# Shaping a minibinder against PduB

The target is the circularly permuted BMC domain of PduB, a bacterial microcompartment shell protein from Salmonella typhimurium.

Target sequence: DVYGNEAGHIELQYTARASYALEKAFGAPIGRACGIIVGAPASVGVLMADTALKSANVEVVAYSSPAHGTSFSNEAILVISGDSGAVRQAVTSAREIGKTVLATL

Starting binder: HRSRAERRLERRFDLVRRLNAAFRRLFELNGGKSAAGFASAADFRGKSHEELAEVFFLVTFLPFVNESNPESRRVFAEARRLVREIAQ

Predicted complex (target, then binder):
Amino acid sequence: DVYGNEAGHIELQYTARASYALEKAFGAPIGRACGIIVGAPASVGVLMADTALKSANVEVVAYSSPAHGTSFSNEAILVISGDSGAVRQAVTSAREIGKTVLATL
Amino acid sequence: HRSRAERRLERRFDLVRRLNAAFRRLFELNGGKSAAGFASAADFRGKSHEELAEVFFLVTFLPFVNESNPESRRVFAEARRLVREIAQ
């Protein structure tokens, strides 16, 4: 679930039940819903992360800023966990705000 | 005429654009070099939304700051302020 333009990109991933691989990679609790929220440039990712956490009762599992992204900025990656409905809501809210802000850059 | 909701979104987007500019400046002052950051669940336990925003800020921006360069420190401080405003 990827959206992008010349200014950057966003990526959203949702799974209703985190597997062993996600637990090993990020510490996501096995069997709970997991969301992965990516924004580039990192300023977009920060807005998406803030929006996600305010939109639903979810837990932050990990946050990273790998050296990939735009020509001048890293990606920002948030990993969240929680109830399936809550995580889906957080991911959805992050998607909408990320698409909108990216279109203004 | 724009609605209240539209004005609020525009303010948030203005903050994001300013934060983006700050990051671009930090990148330039760091010699155009990327640097990675990471934080795990232990760093988030028990934190308020404002505190979580601070962690996101530090993980994202601190690797690019040059502590010996006053301009880098100034831009970093500006970015910190902007993230706090976004998180309000």

Every structure and binding outcome here is a prediction; none comes from measurement.

## Helices 1 and 2 at the target surface

Would you expect F44I/T60F to destabilise the complex? Yes, it is likely destabilised, so the starting design remains the incumbent, the best so far and the base for the next trial. In a binder loop, I44 keeps the phenylalanine's partners, target V60, A62 and Y63. On helix 2, F60 trades a hydrogen bond to target Y63 for contact with target S64, S65 and A76. That bond may matter more than the added bulk.

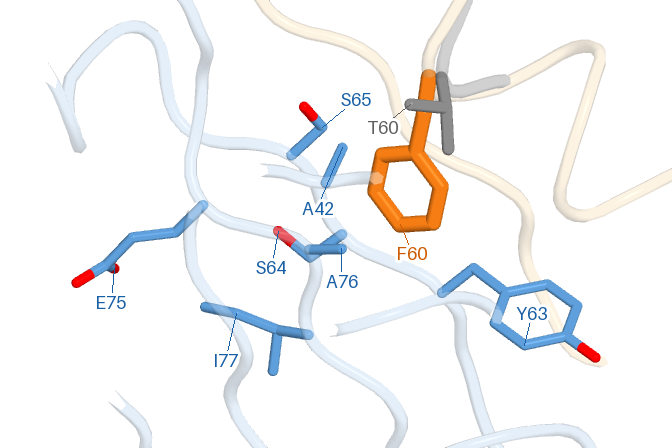
T60F near target Y63, S65 and A76, with the old side chain gray, the new one orange and target residues blue. Here and below, any dashes link polar atoms that lie close in one sampled model; the description keeps to bonds found in a majority of the models.

Is F13I/N20Q/F56M predicted to be the better binder? No, it is predicted comparable and is not kept. On helix 1, I13 retains only T104 of the target patch that F13 covers, while Q20 preserves the hydrogen bond to target S43. On helix 2, M56 still meets target A49 and Y63. Neither aromatic ring seems essential.

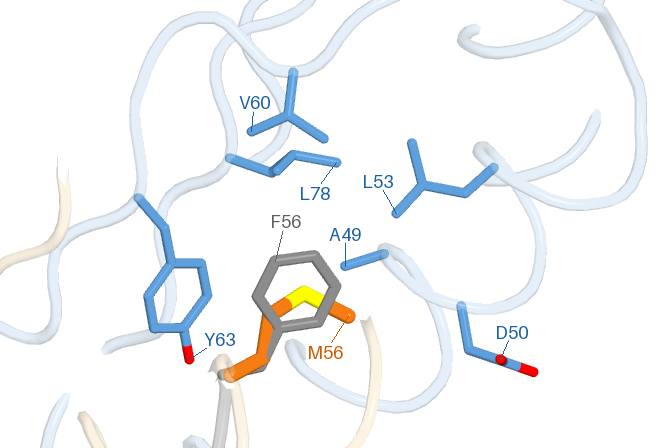
F56M among target A49, L53, Y63 and L78.

Does V16Y/N20M/V59Q make a better or a worse binder? A far worse one, by prediction. Binder positions 16 and 20 both leave target S43, Q59 only grazes target Y63, and the binder shifts. Methionine cannot replace the asparagine's hydrogen bond, and tyrosine may be too large for the valine's seat.

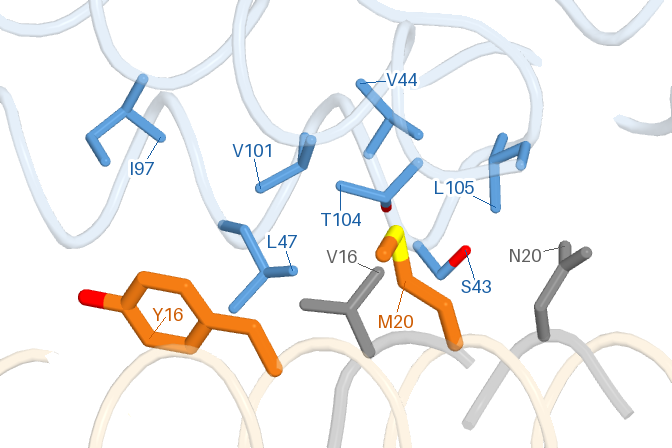
N20M and V16Y near target S43, L47, V101 and L105.

Does N20D/A35E/F56M leave predicted affinity intact? Yes, it is about the same, and the incumbent stays. D20 still hydrogen-bonds to target S43, and M56 again meets target A49 and Y63. Binder loop position 35 bonds to target N74 through its backbone, which may explain why glutamate is tolerated.

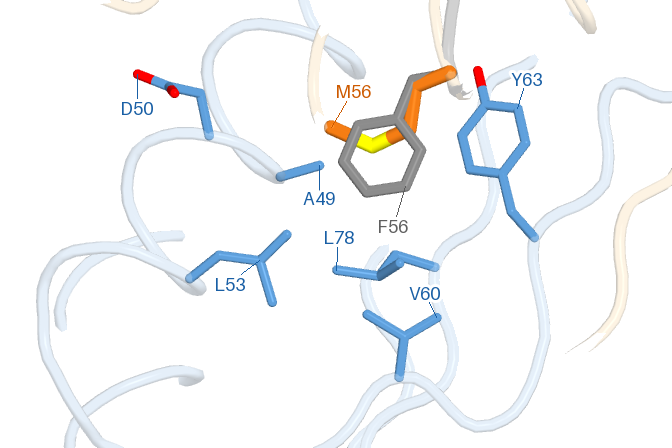
F56M beside target A49, D50 and Y63.

Would you expect V16N/F38V/T60V to destabilise the complex? Yes, predicted stability falls sharply. N16 brings a polar amide against nonpolar target L47 and V101. On the binder's strand, V38 leaves target A62 and S64 for P66, while V60 lacks the hydroxyl that bonds to target Y63. The binder moves, and any of these changes could be responsible.

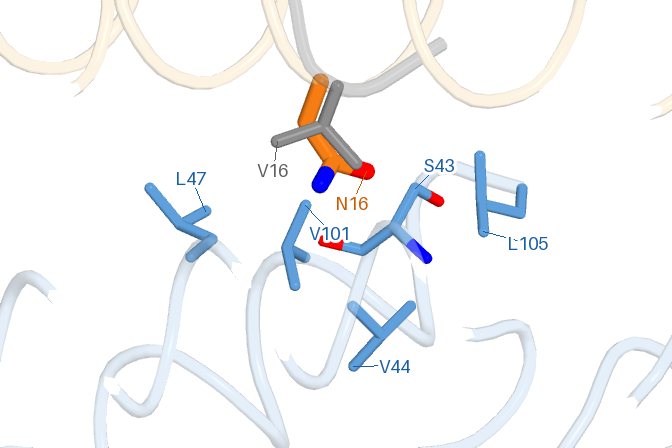
V16N beside target S43, L47 and V101.

Is F27E/V59L/A87K predicted to be the better binder? No, it is predicted far worse. On helix 1, E27 gives up an aromatic contact with target F72 and lies against target S73. L59 still meets target Y63, and K87 on helix 3 keeps the backbone bond to target K54. The lost ring or the neighbouring positive charges may be costly.

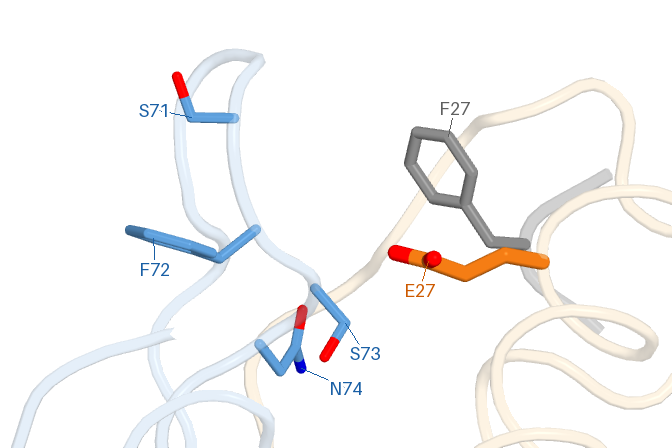
F27E near target F72 and S73.

Can you judge whether F56L/T60E/F64R makes a better or a worse binder? Probably worse, though the prediction is uncertain. Along helix 2, L56 keeps target Y63 but leaves A49, L53 and L78. E60 bonds to target S65 and S73 instead of Y63, and R64 bonds to target N74 and the F72 backbone. These new bonds may not repay the cost of drawing charged groups out of water.

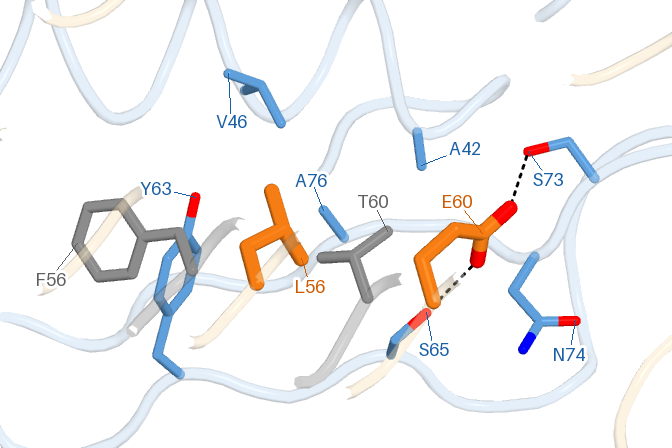
F56L and T60E near target V46, Y63, S65 and S73.

## The strand and its flanking loops

Does A39I/T60L/I86R leave predicted affinity intact? No, it drops steeply. In the incumbent, A39 pairs backbone to backbone with target Y63, T60 bonds to the same residue, and I86 on helix 3 skims target L47, D50 and K54. The variant cannot be placed reliably on the target, so its contacts offer no explanation.

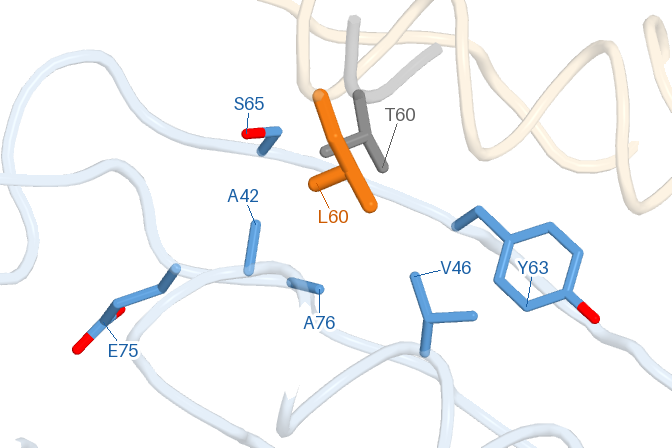
T60L with target A42, V46, Y63 and S65.

Would you expect F38E/F44V/V83L to destabilise the complex? Yes, it is likely destabilised. E38 leaves target A62 and S64 for P66, and V44 no longer reaches target Y63. On helix 3, L83 makes fuller contact with target V46, apparently too little to offset removing the aromatic rings from the target's strand.

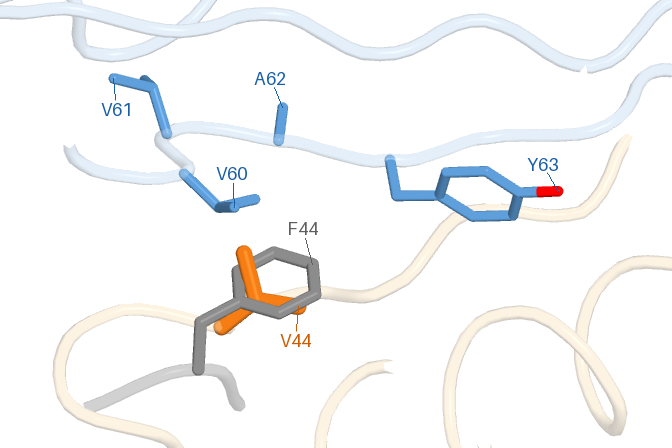
F44V beside target V60, A62 and Y63.

Is A35T/A41L/V59Q predicted to be the better binder? No, it is predicted worse. Q59 stays against target Y63, but the loops flanking the binder's strand lose backbone hydrogen bonds, T35 with target N74 and L41 with target V61. Side chains can disturb bonds they take no part in, and that may be the cost here.

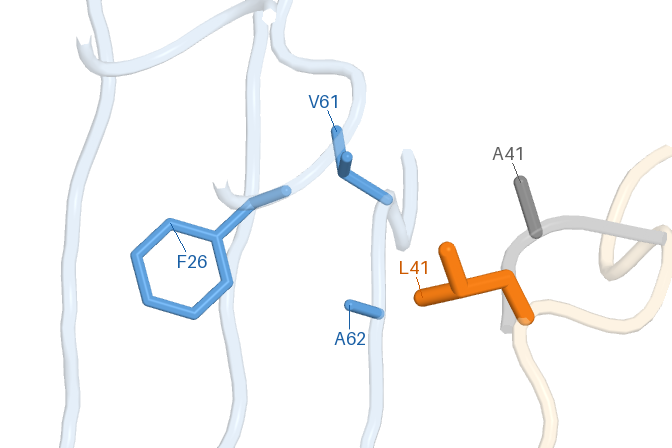
A41L near target V61 and A62, with the old binder overlaid on the new pose.

## Helix 1 and the edge of the target's sheet

Does F23Y/F56L/I86L make a better or a worse binder? Neither; it is predicted comparable, and the incumbent stands. Y23 on helix 1 keeps target F72 and exchanges S73 for A42 and N74. L56 holds target A49 and Y63, and L86 settles against target L47. The salt bridge from binder R12 to target D50 disappears, so gains and losses may cancel.

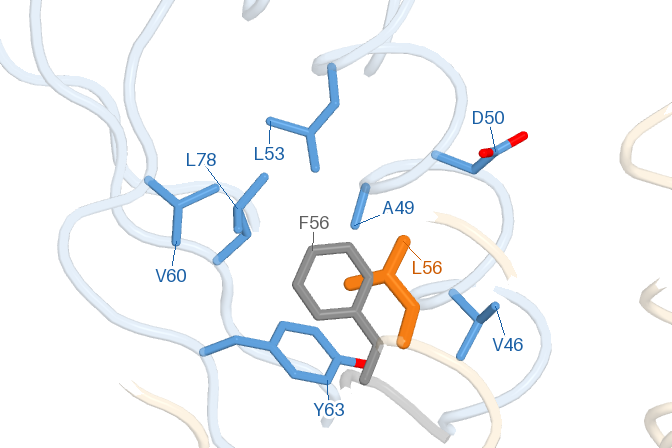
F56L among target A49, D50 and Y63.

Does F13T/F23Y leave predicted affinity unchanged? No, it actually increases, and this variant becomes the incumbent. T13 keeps target T104 but releases L47, I97, T100 and V101, while binder L9 picks up target T100. Y23 adds a hydrogen bond to the backbone of target N74. That bond may help, but F23Y also appears in the previous, neutral trial, and neither substitution is tested alone.

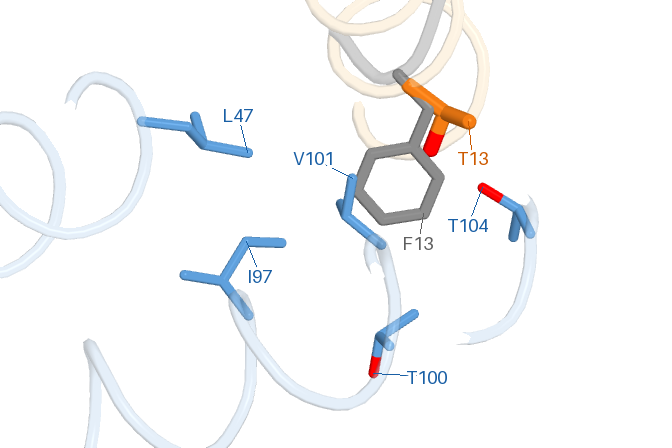
F13T near target L47, I97, T100, V101 and T104.

Would you expect R24E/A39W/T60W to destabilise the complex? Yes, the predicted loss is large. The incumbent's R24 rests on target F72, while its A39 and T60 both bond to target Y63. Tryptophans may overcrowd these small sites, but the model finds no dependable placement in which to check.

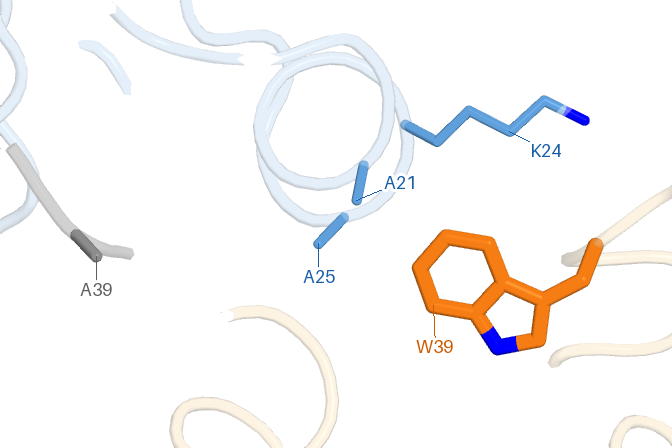
A39W with target A21, K24 and A25, the old binder overlaid on the new pose.

Is L19I/N20H/F44W predicted to be the better binder? No, it is predicted worse. I19 and H20 preserve the earlier contacts, including those with target S43. W44 gains a bond to the backbone of target V60 but leaves target Y63, and binder A41 loses its backbone pairing with target V61. The larger ring may distort this loop.

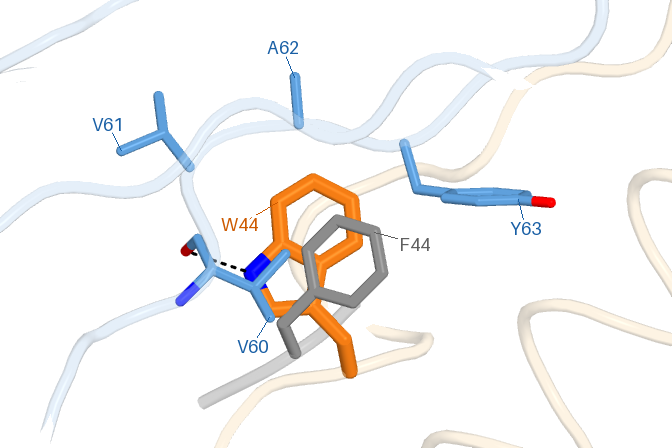
F44W along target V60, V61, A62 and Y63.

## Around target D50 and N74

Can you judge whether N20Q/A53M/F56M makes a better or a worse binder? A better one, by prediction, and it becomes the incumbent. Q20 keeps the bond to target S43, and M56 fits against target A49, Y63 and L78. On helix 2, M53 reaches target D50, where alanine has no lasting contact. Since N20Q and F56M also occur in a neutral trial, the added reach is a plausible cause, though the backgrounds differ.

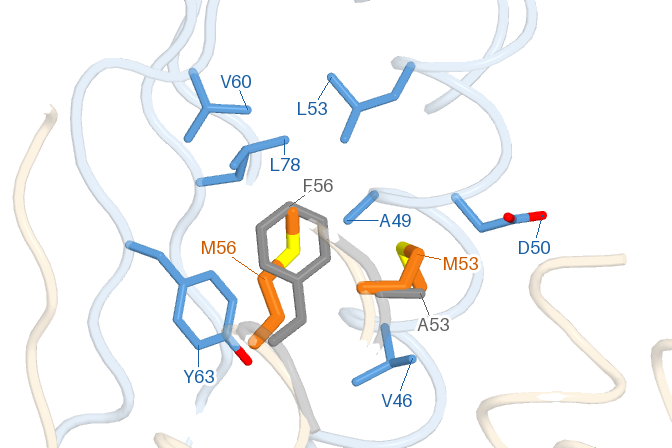
F56M and A53M near target A49, D50, Y63 and L78.

Does R17W/A36Q/A87K leave predicted affinity intact? No, it falls a long way. On helix 1, W17 touches target A7 and L105 but forfeits the arginine's bond to the backbone of target T104. In the loop, Q36 gains a bond to the backbone of target A67. K87 again sits by target K54, so repulsion is possible, though the contacts do not clearly explain so large a drop.

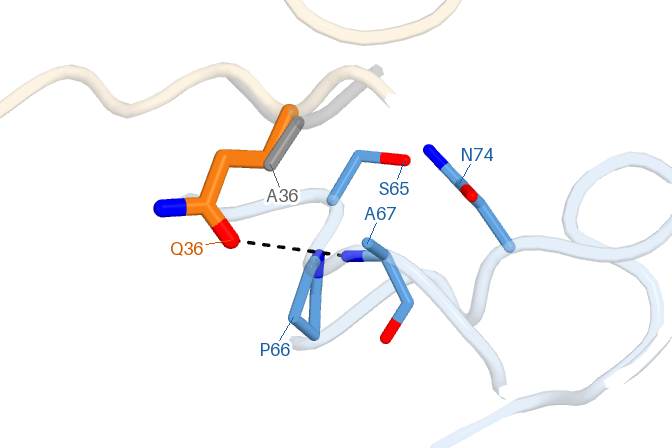
A36Q beside target P66 and A67.

Would you expect Y23Q/A41E/H49R to destabilise the complex? No, stability likely stays about the same, and the incumbent remains. Q23 bonds to target S73 instead of N74. E41, unlike the earlier leucine, preserves the backbone pairing with target V61. On helix 2, R49 forms a salt bridge with target D50 but also approaches target K54, so attraction and repulsion may balance.

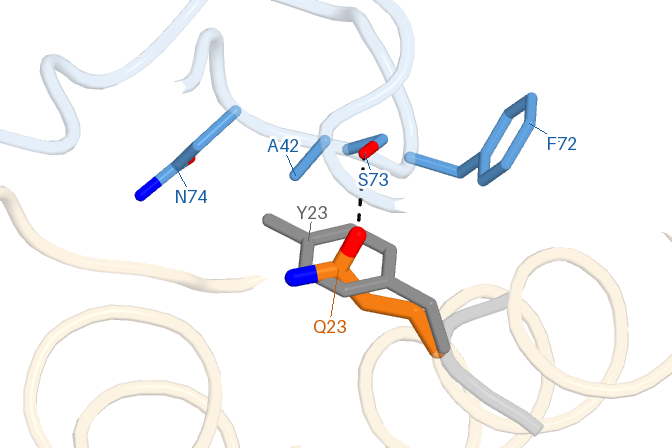
Y23Q near target F72, S73 and N74.

Is A39M/L52W predicted to be the better binder? No, it is predicted worse. M39 keeps its backbone pairing with target Y63, and W52 on helix 2 adds Y63 to the leucine's target partners, L53 and V60. Elsewhere, binder F38 loses target A62 and binder R17 loses its bond to target T104. The extra bulk may strain the fit.

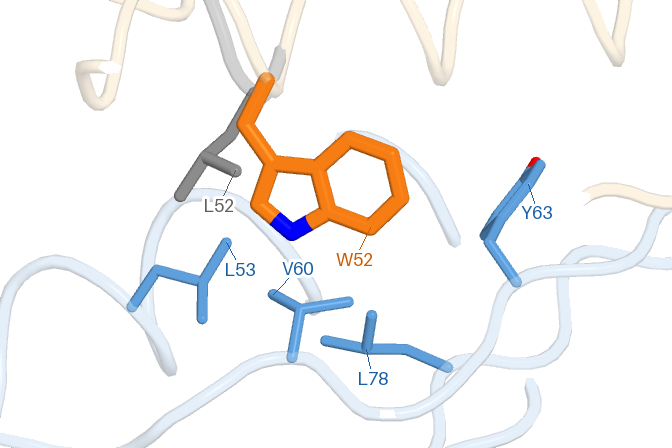
L52W beside target L53, V60 and Y63.

Does R12D/Y23A/L52K make a better or a worse binder? A slightly better one, by prediction, and it becomes the incumbent. On helix 1, D12 stays against target L47, losing both the salt bridge to target D50 and the like-charge encounter with target K54. A23 gives up the bonds to target N74, and K52 only brushes target L53 and V60. Reduced repulsion may contribute, but these mostly lost contacts do not explain the gain.

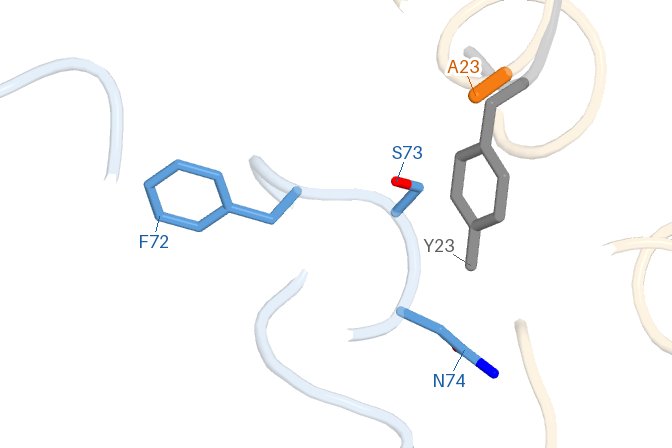
Y23A near target F72, S73 and N74.

## The interface as a whole

This incumbent is the best design overall. It carries R12D/F13T/N20Q/F23A/L52K/A53M/F56M and is predicted to bind far better than the start.

Final binder: HRSRAERRLERDTDLVRRLQAAARRLFELNGGKSAAGFASAADFRGKSHEEKMEVMFLVTFLPFVNESNPESRRVFAEARRLVREIAQ

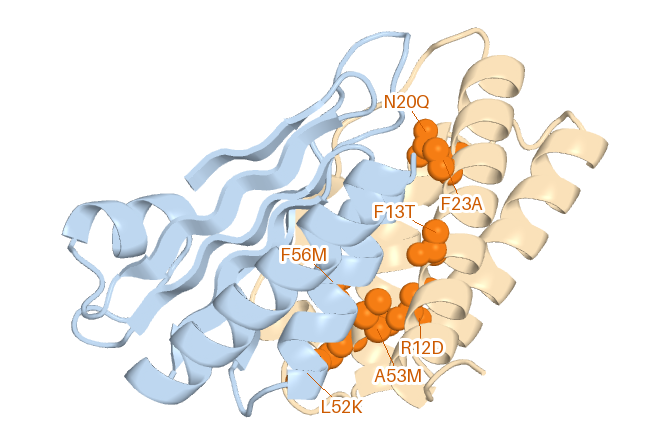
The final complex, with the target pale blue, the binder pale orange and side chains that differ from the start as orange spheres.

Because substitutions always come in groups, the preferences of single positions are inferences. The predictions favor a binder whose G37, A39 and A41 pair backbone to backbone with target S65, Y63 and V61. Around that pairing, they favor a small alanine at binder position 39, phenylalanines at 38 and 44, valine at 59, and threonine at 60, whose hydroxyl reaches target Y63.

On helix 1, they favor compact, nonpolar V16 against target L47 and V101, and a polar residue at 20 that can bond to target S43. On helix 2, flexible methionines at 53 and 56 suit the surface around target V46, A49, D50 and Y63. Binder positions 13, 23 and 56 need no aromatic ring, and the salt bridge from 12 is dispensable.

The predictions disfavor variants that enlarge binder position 39, replace its V16, F38, F44, V59 or T60, put lysine at 87 beside target K54, or break the backbone pairing with the target's strand.